# Mutating a helical minibinder against a Paenibacillus SMI1/KNR4 protein

The target is an SMI1/KNR4 family protein from Paenibacillus, possibly a single domain of the full protein. Its site consists mainly of strands and loops, where tyrosines and histidines lie among aliphatic, polar and charged side chains.

Target sequence: MLNISEIRQLFKLNGLSFTHGLTNEEFKQIEKTYDLRFPPDLREMLSHMLPIGHGFPIWRDLSQRGIASMRQYLNMPLEGILFDVQYNQFWYPAWGERPEDNKAALEMARQQYAKVPPLVPLYNHRYMPTEPYEVGNPVLSVYQTDVIVYGANLEDYLQIEFNRKPYEDMDFASVKPIEFWLDLDRTI

The binder has 66 residues and meets the site with helices 1 and 2.

Starting sequence: MTKEELIEIHKRNLEQIAIEMFSEIKDLDPGSPEDMEEIENTIDDKAPMMKDSLLNFKLNLKALAR

Here is the predicted structure of the unmutated complex.
Amino acid sequence: MLNISEIRQLFKLNGLSFTHGLTNEEFKQIEKTYDLRFPPDLREMLSHMLPIGHGFPIWRDLSQRGIASMRQYLNMPLEGILFDVQYNQFWYPAWGERPEDNKAALEMARQQYAKVPPLVPLYNHRYMPTEPYEVGNPVLSVYQTDVIVYGANLEDYLQIEFNRKPYEDMDFASVKPIEFWLDLDRTI
Amino acid sequence: MTKEELIEIHKRNLEQIAIEMFSEIKDLDPGSPEDMEEIENTIDDKAPMMKDSLLNFKLNLKALAR
């Protein structure tokens, strides 16, 4: 139930650009290429409009360079987690006892991360978890293990990110408890 | 978590973001239009990360006050 016309207006008011949305064939190719599944509300938005320009995922560019760029972008959350495992003694309690050897700890963290709800990028360091597979998942700001909810859902996020409402007006009560990621948000 | 621990975490994160930004810019020539575009993009990428770290720091401190 996205209001695409309002989202387009919000982009225009903030000097942001977009082009025609992704086709069903493009979604199939993208999801196969990156082994991902767009959340339904994000998929709906992207089917009507594809944001372009600095900071936005280049989903439509399936050249070798485009794919390499997107694989790096998709991998940034894991690399940030591993950085904190290696250098800042991060260990998620549900992973069990941290191995004493740092190399073993990193290997175990990679294995455990495969079970964590996957993220898809939206814009810069904003990501949306893809589990549960339903509308209304929160949008997160992710840098290493410093995680903040930046929107209770996609529309809420867009209003906050692009200056339609202040962060303090987020619909905090409706934020879904996403395993792992929400446990890293120290404010909750 | 203590106030002192929060300061250290957020200081470390801000320092790391700044180090990354300046390292990426270090060898670029602002007199080159292509390099100047890359400089602007780098700063535009890092500035919101710094802003979020400060936002999270403020929120964490508010949580301690409860």

All structures and binding outcomes here come from prediction, and none from measurement. Each round makes a mutation in the parent, the best design so far, and compares the variant with it.

## Round 1: Ile9→Glu

In the event of Ile9→Glu, predicted affinity for the target decreases. Ile9, in binder helix 1, only grazes target Arg186, whereas glutamate forms a salt bridge with it. Elsewhere, binder Met49 gains contact with target Tyr143, and binder Arg12 stops resting against target Asn88.

An ion pair must repay the cost of taking water away from its charges. This one may not, although the contacts alone do not settle the cause. The parent keeps Ile9.

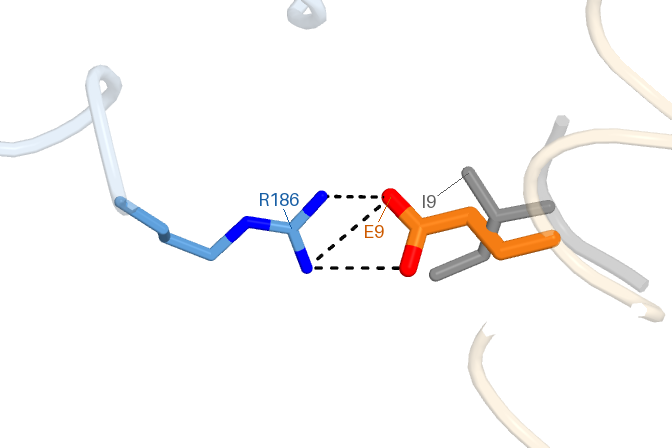
Ile9→Glu beside target Arg186, with the old side chain in gray, the new one in orange and the target residue in blue. The close-ups each come from a single predicted structure, whose polar contacts are dashed; the text follows the consensus of the predictions, so the two can differ.

## Round 2: Asn41→Arg

What Asn41→Arg does to predicted binding is weaken it. Asn41, in binder helix 2, lies against target His54 and shares a backbone hydrogen bond with it. The arginine variant cannot be placed reliably on the target, so its contacts are unknown. A long, positive side chain may be a poor neighbor for this histidine loop. Asn41 stays.

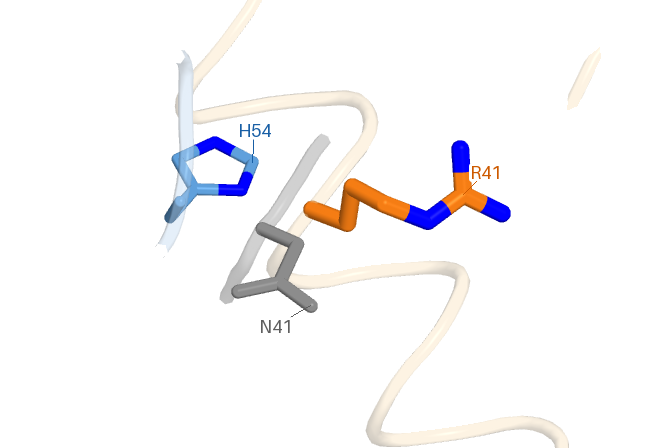
Asn41→Arg beside target His54.

## Round 3: Ile17→Thr

With the Ile17→Thr variant, binding is expected to fall far below that of the parent. Ile17 extends from binder helix 1 onto the ring of target Tyr143, and with threonine no dependable bound arrangement emerges. Threonine retains the branched shape but is shorter and polar, so it probably covers the aromatic surface poorly. The mutation is discarded.

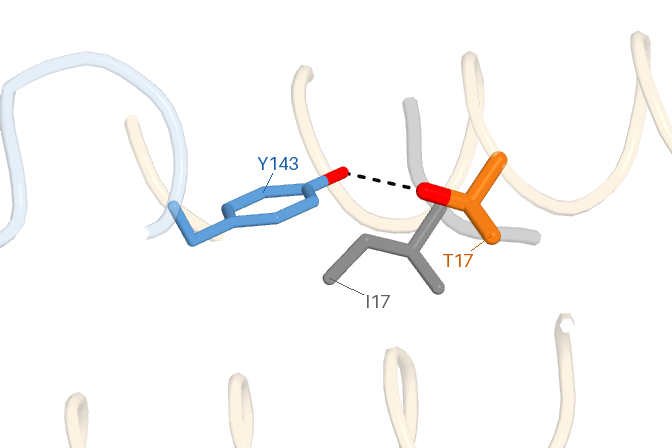
Ile17→Thr beside target Tyr143.

## Round 4: Asp45→Asn

Owing to Asp45→Asn, the modelled complex weakens greatly. Asp45, in binder helix 2, sits against target His54 and hydrogen-bonds to it. The variant's position on the target is uncertain. Because asparagine is nearly the same size as aspartate, the likely loss is the carboxylate, a stronger hydrogen-bond acceptor for histidine than a neutral amide. Asp45 is retained.

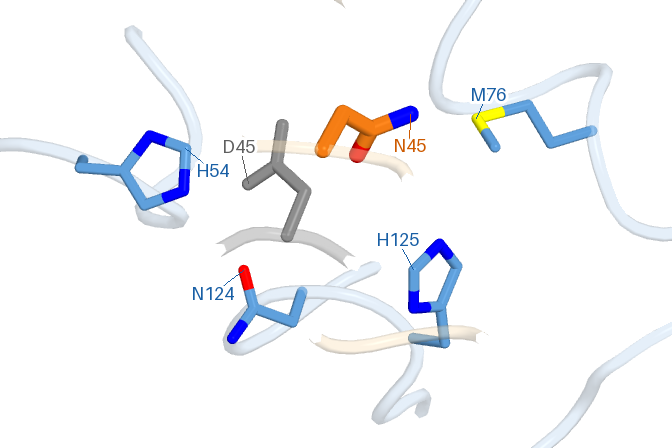
Asp45→Asn with target His54, Met76, Asn124 and His125.

## Round 5: Glu37→Lys

With Glu37→Lys, predicted affinity stays about where it was. Neither side chain at this position in binder helix 2 makes lasting contact with the target, which may be why reversing the charge matters so little. Binder Leu55 gains contact with target Ile148, without evident benefit. The parent is unchanged.

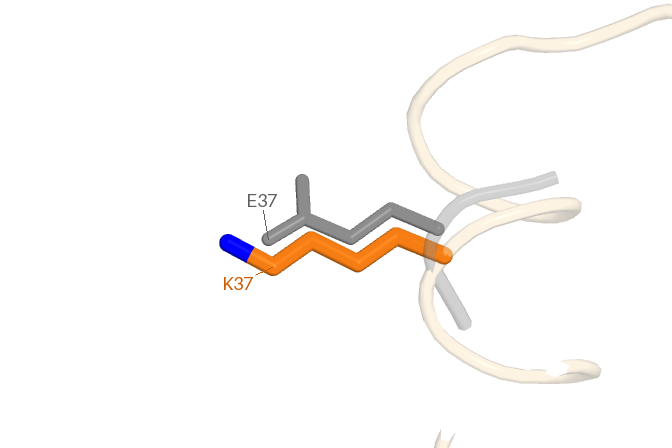
Glu37→Lys, with no target residue near enough to be drawn.

## Round 6: Asn56→Asp

The predicted effect of Asn56→Asp is to weaken binding severely. Asn56, in binder helix 2, hydrogen-bonds to target Asp146 and nestles against both that residue and Ile148. The variant yields no trustworthy model of the complex.

An amide can donate a hydrogen bond to a carboxylate, whereas a charged aspartate cannot. The mutation probably replaces that bond with repulsion between negative charges. Asn56 remains.

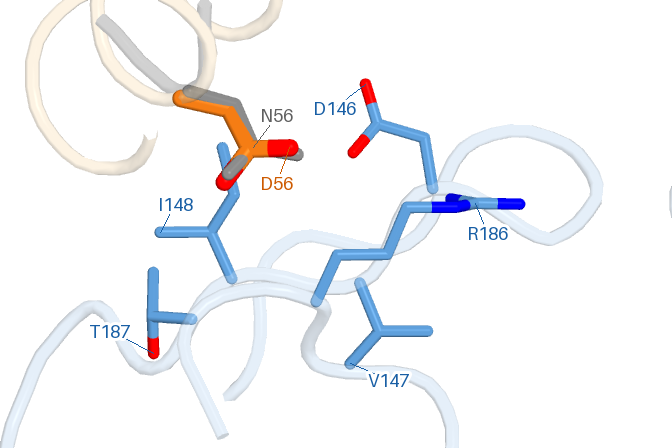
Asn56→Asp with target Asp146, Val147, Ile148, Arg186 and Thr187.

## Round 7: Pro48→Met

Once Pro48→Met is introduced, binding is expected to increase greatly relative to the parent. Pro48, in binder helix 2, touches only target His125. Methionine spreads across target Tyr123, Asn124, His125 and Arg126. Next to it, binder Met49 gains contact with target Tyr143, while binder Asn41 loses its backbone hydrogen bond with target His54.

Two explanations are plausible. The longer side chain covers more of the target, and removing proline restores a backbone NH that can stabilize the helix. The mutation changes both at once, so their shares cannot be separated. This variant becomes the parent.

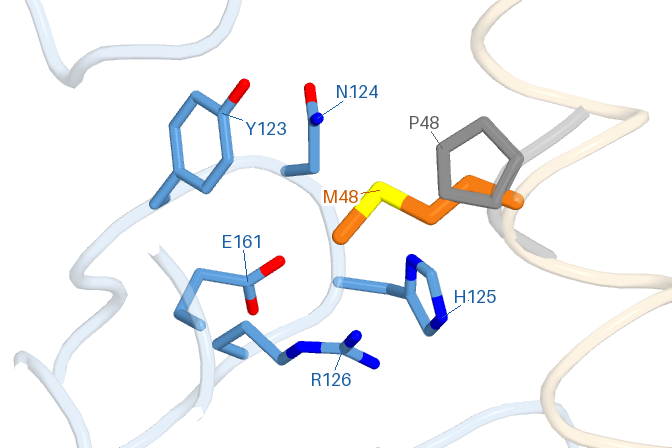
Pro48→Met with target Tyr123, Asn124, His125, Arg126 and Glu161.

## Round 8: Leu55→Tyr

Owing to Leu55→Tyr, the complex is predicted to weaken. Leu55, in binder helix 2, leans on target Tyr167, but tyrosine meets target Tyr150 instead. Binder Asn56 gains a hydrogen bond to target Tyr150 and closer contact with Asp146, and binder Asn13 reaches target Tyr143.

Against these gains, binder Glu20 loses the hydrogen bond and packing it has with target Tyr143 in the parent, and binder Asp45 no longer lies snugly on target His54. The bulky ring may disturb the fit well beyond its own position. Leu55 is kept.

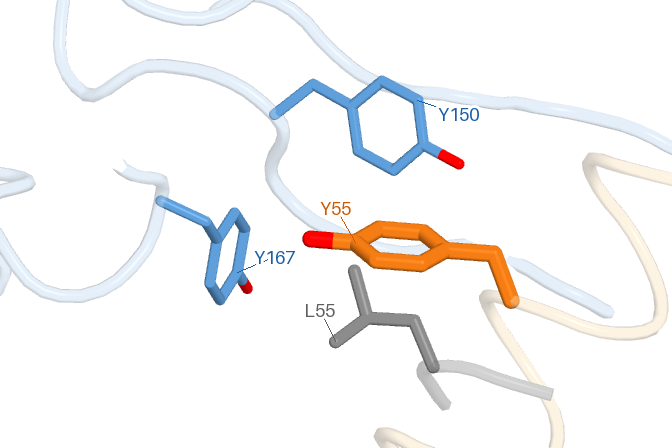
Leu55→Tyr with target Tyr150 and Tyr167.

## Round 9: Asp52→Leu

In the event of Asp52→Leu, computed affinity drops steeply. Asp52, in binder helix 2, hydrogen-bonds to target His125 and Ser141 and forms a salt bridge with Arg126. With leucine, the binder finds no well-defined place on the target. A hydrocarbon side chain can make none of these bonds and would probably leave the target's polar groups covered but unpaired. The parent keeps Asp52.

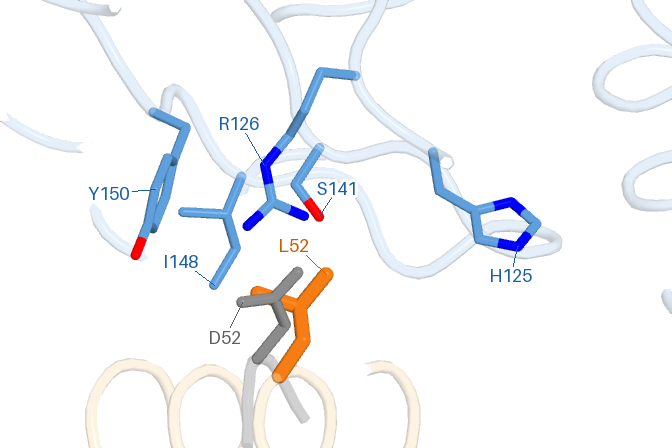
Asp52→Leu with target His125, Arg126, Ser141, Ile148 and Tyr150.

## Round 10: Asn56→His

What Asn56→His does to modelled binding is weaken it. Like asparagine, histidine hydrogen-bonds to target Asp146 and touches Ile148. It also presses against target Ser141 and Asp146, adding hydrogen bonds to the serine and to the aspartate's backbone. However, the binder shifts. Its Asn13 meets target Tyr143, and its Asp44 and Met48 meet target His54. Binder Arg12 and Gln16 lose their packing against target Asn88 and Phe83, respectively, and binder Glu20 loses its hydrogen bond to target Tyr143.

Retaining a donor may explain why the setback is milder than with aspartate, but the ring seems to be accommodated at the expense of helix 1 contacts. Asn56 stays.

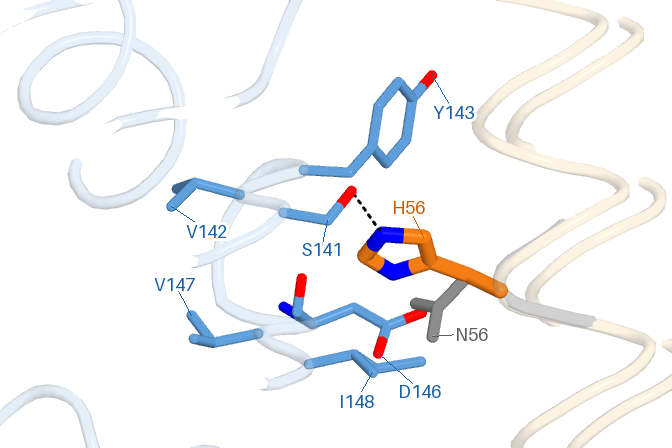
Asn56→His, with the old binder laid onto the new pose, among target Ser141, Tyr143, Asp146 and Ile148.

## Round 11: Ser53→Arg

With the Ser53→Arg variant, binding is expected to increase relative to the parent. Ser53, in binder helix 2, scarcely reaches target Asp146. Arginine forms a salt bridge with that residue, lies against it and target Tyr143, and hydrogen-bonds to target Ser141. Binder Asn13 also gains a hydrogen bond to target Gln144, and binder Asp52 settles against target Ser141.

Arginine appears to suit this position because it has both the reach to meet the tyrosine and the charge to complement the aspartate, while displacing no existing contact. The new parent carries Pro48→Met/Ser53→Arg.

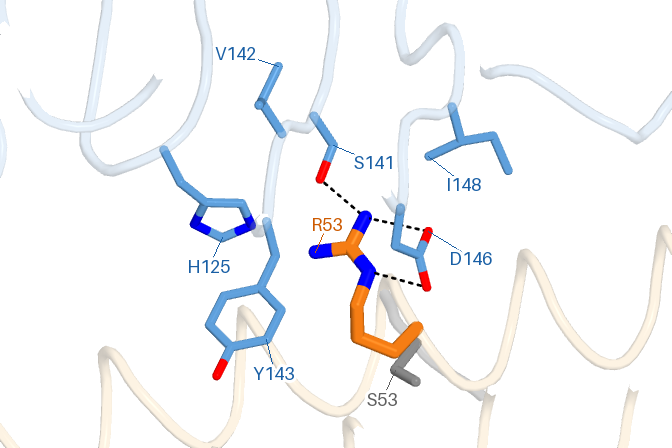
Ser53→Arg with target His125, Ser141, Val142, Tyr143, Asp146 and Ile148.

## Round 12: Asn41→Glu

After Asn41→Glu, the modelled complex remains about as strong as before. Glutamate rests against target His54 just as asparagine does. Taken with round 2, this suggests that binder position 41 accepts some change, and that the difficulty with arginine lies in its positive charge or greater length. The mutation is not carried forward.

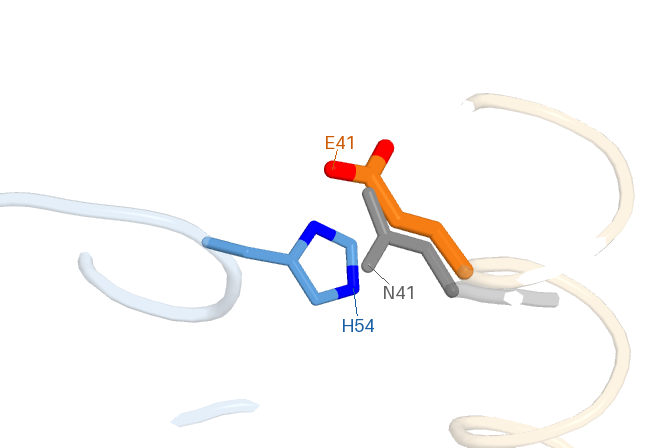
Asn41→Glu beside target His54.

## Round 13: Ile17→Met

With Ile17→Met, affinity is predicted to decrease. Methionine preserves the contact with target Tyr143, but binder Glu20 no longer lies against that ring. Since threonine is branched but polar, and methionine is nonpolar but unbranched, the two results suggest that this position benefits from both the shape and the hydrophobicity of isoleucine. Ile17 is retained.

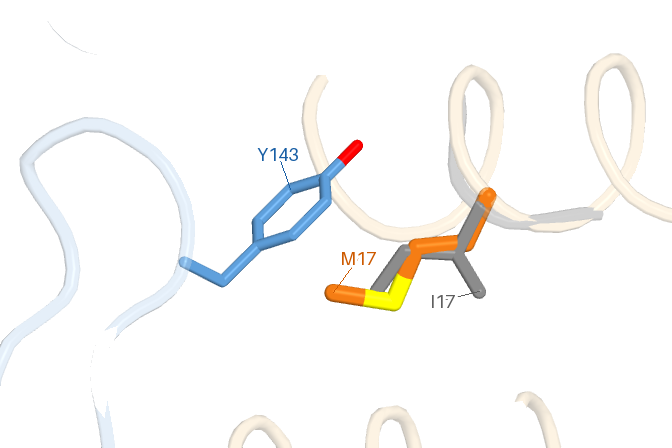
Ile17→Met beside target Tyr143.

## Round 14: Met48→Leu

The effect of Met48→Leu is to leave predicted binding much as it is. In the current parent, Met48 touches target Tyr123, Asn124 and His125, and leucine gives up the contact with Tyr123. The gain in round 7 therefore probably owes more to removing proline, or to covering target Asn124 and His125, than to anything unique to methionine. Met48 stays.

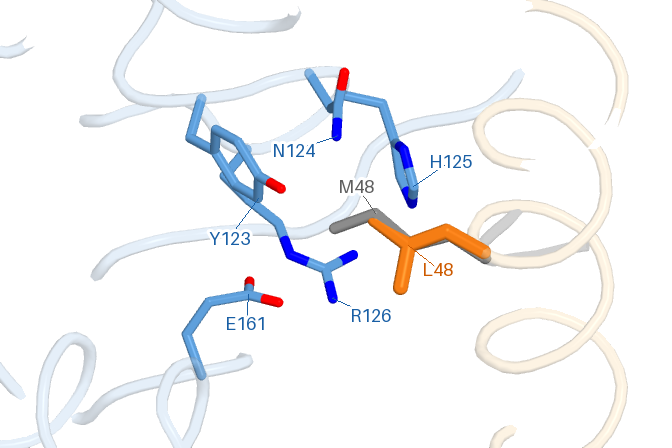
Met48→Leu with target Tyr123, Asn124, His125, Arg126 and Glu161.

## Round 15: His10→Arg

Once His10→Arg is introduced, binding is expected to stay roughly level with the parent. His10, in binder helix 1, only brushes target Asp146, whereas arginine forms a salt bridge with it. Binder Asn13, Gln16 and Asp52 gain contacts with target Asp146, Tyr143 and Tyr150, respectively. Meanwhile, binder Arg12 loses its hold on target Asn88, and binder Asn13 its hydrogen bond to target Gln144.

These gains and losses may cancel. Target Asp146 is also already paired with binder Arg53, so another positive partner may add little. The parent keeps His10.

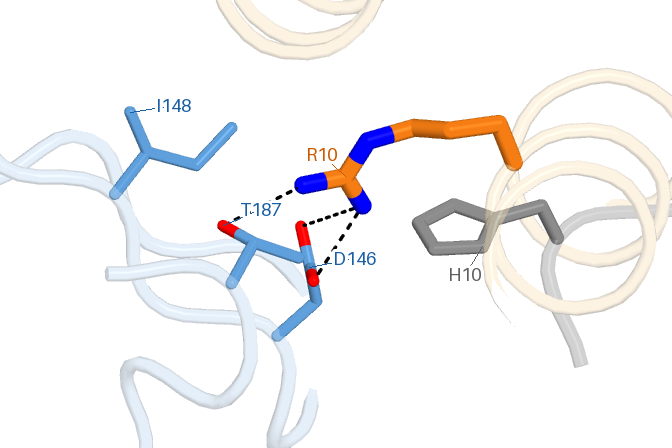
His10→Arg with target Asp146, Ile148 and Thr187.

## Round 16: Arg12→Lys

Following Arg12→Lys, the complex is predicted to hold about as well as before. Arg12, in binder helix 1, lies along target Asn88 and hydrogen-bonds to it, while lysine makes only glancing contact. That interaction evidently contributes little, at least while the position remains positive. The parent is unchanged.

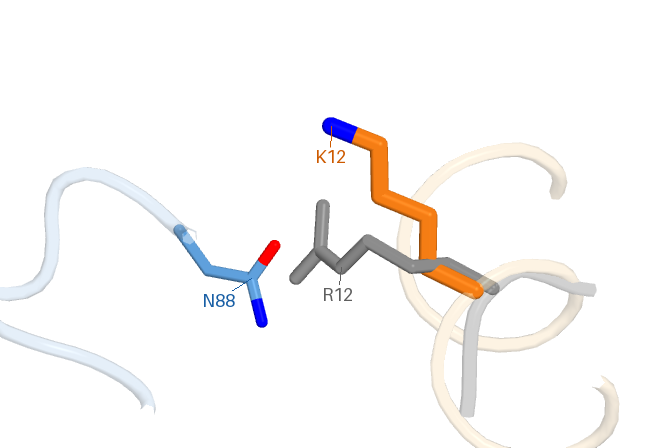
Arg12→Lys beside target Asn88.

## The resulting design: Pro48→Met/Ser53→Arg

The best design overall carries Pro48→Met/Ser53→Arg. It is predicted to bind far better than the starting design, and its interface is modelled with confidence.

Final sequence: MTKEELIEIHKRNLEQIAIEMFSEIKDLDPGSPEDMEEIENTIDDKAMMMKDRLLNFKLNLKALAR

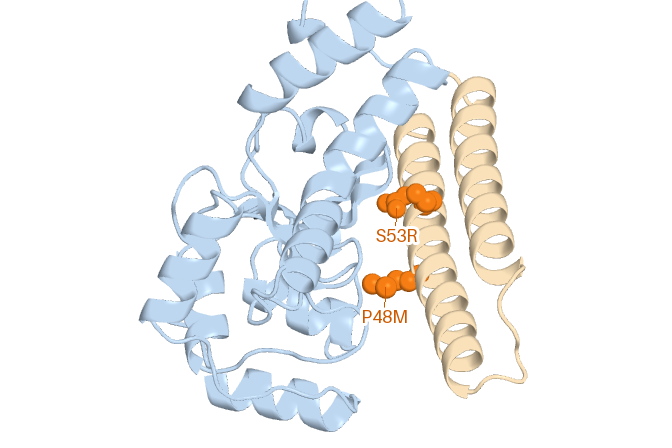
The whole final complex, with the target in pale blue, the binder in pale orange and the side chains changed by Pro48→Met/Ser53→Arg as orange spheres.

## What this target wants from a binder

The predictions favor a closely matched polar face on binder helix 2. Asp45 offers a carboxylate to target His54, and Asp52 offers one to target His125, Arg126 and Ser141. Target Asp146 is best met by a long, positive side chain at binder position 53 and a compact, neutral donor such as asparagine at 56.

Around these bonds, the predictions favor nonpolar side chains of suitable shape: methionine or leucine at binder position 48 over target Asn124 and His125, isoleucine at 17 against target Tyr143, and leucine at 55 against target Tyr167. Binder positions 10, 12 and 37 tolerate the substitutions tried, and 41 accepts glutamate.

They disfavor proline at binder position 48, loss of the carboxylate at 45 or 52, an acid at 56, arginine at 41, and threonine or methionine at 17. New contacts are no guarantee of improvement: glutamate at 9, tyrosine at 55 and histidine at 56 all make them, yet each loses others elsewhere and lowers predicted affinity.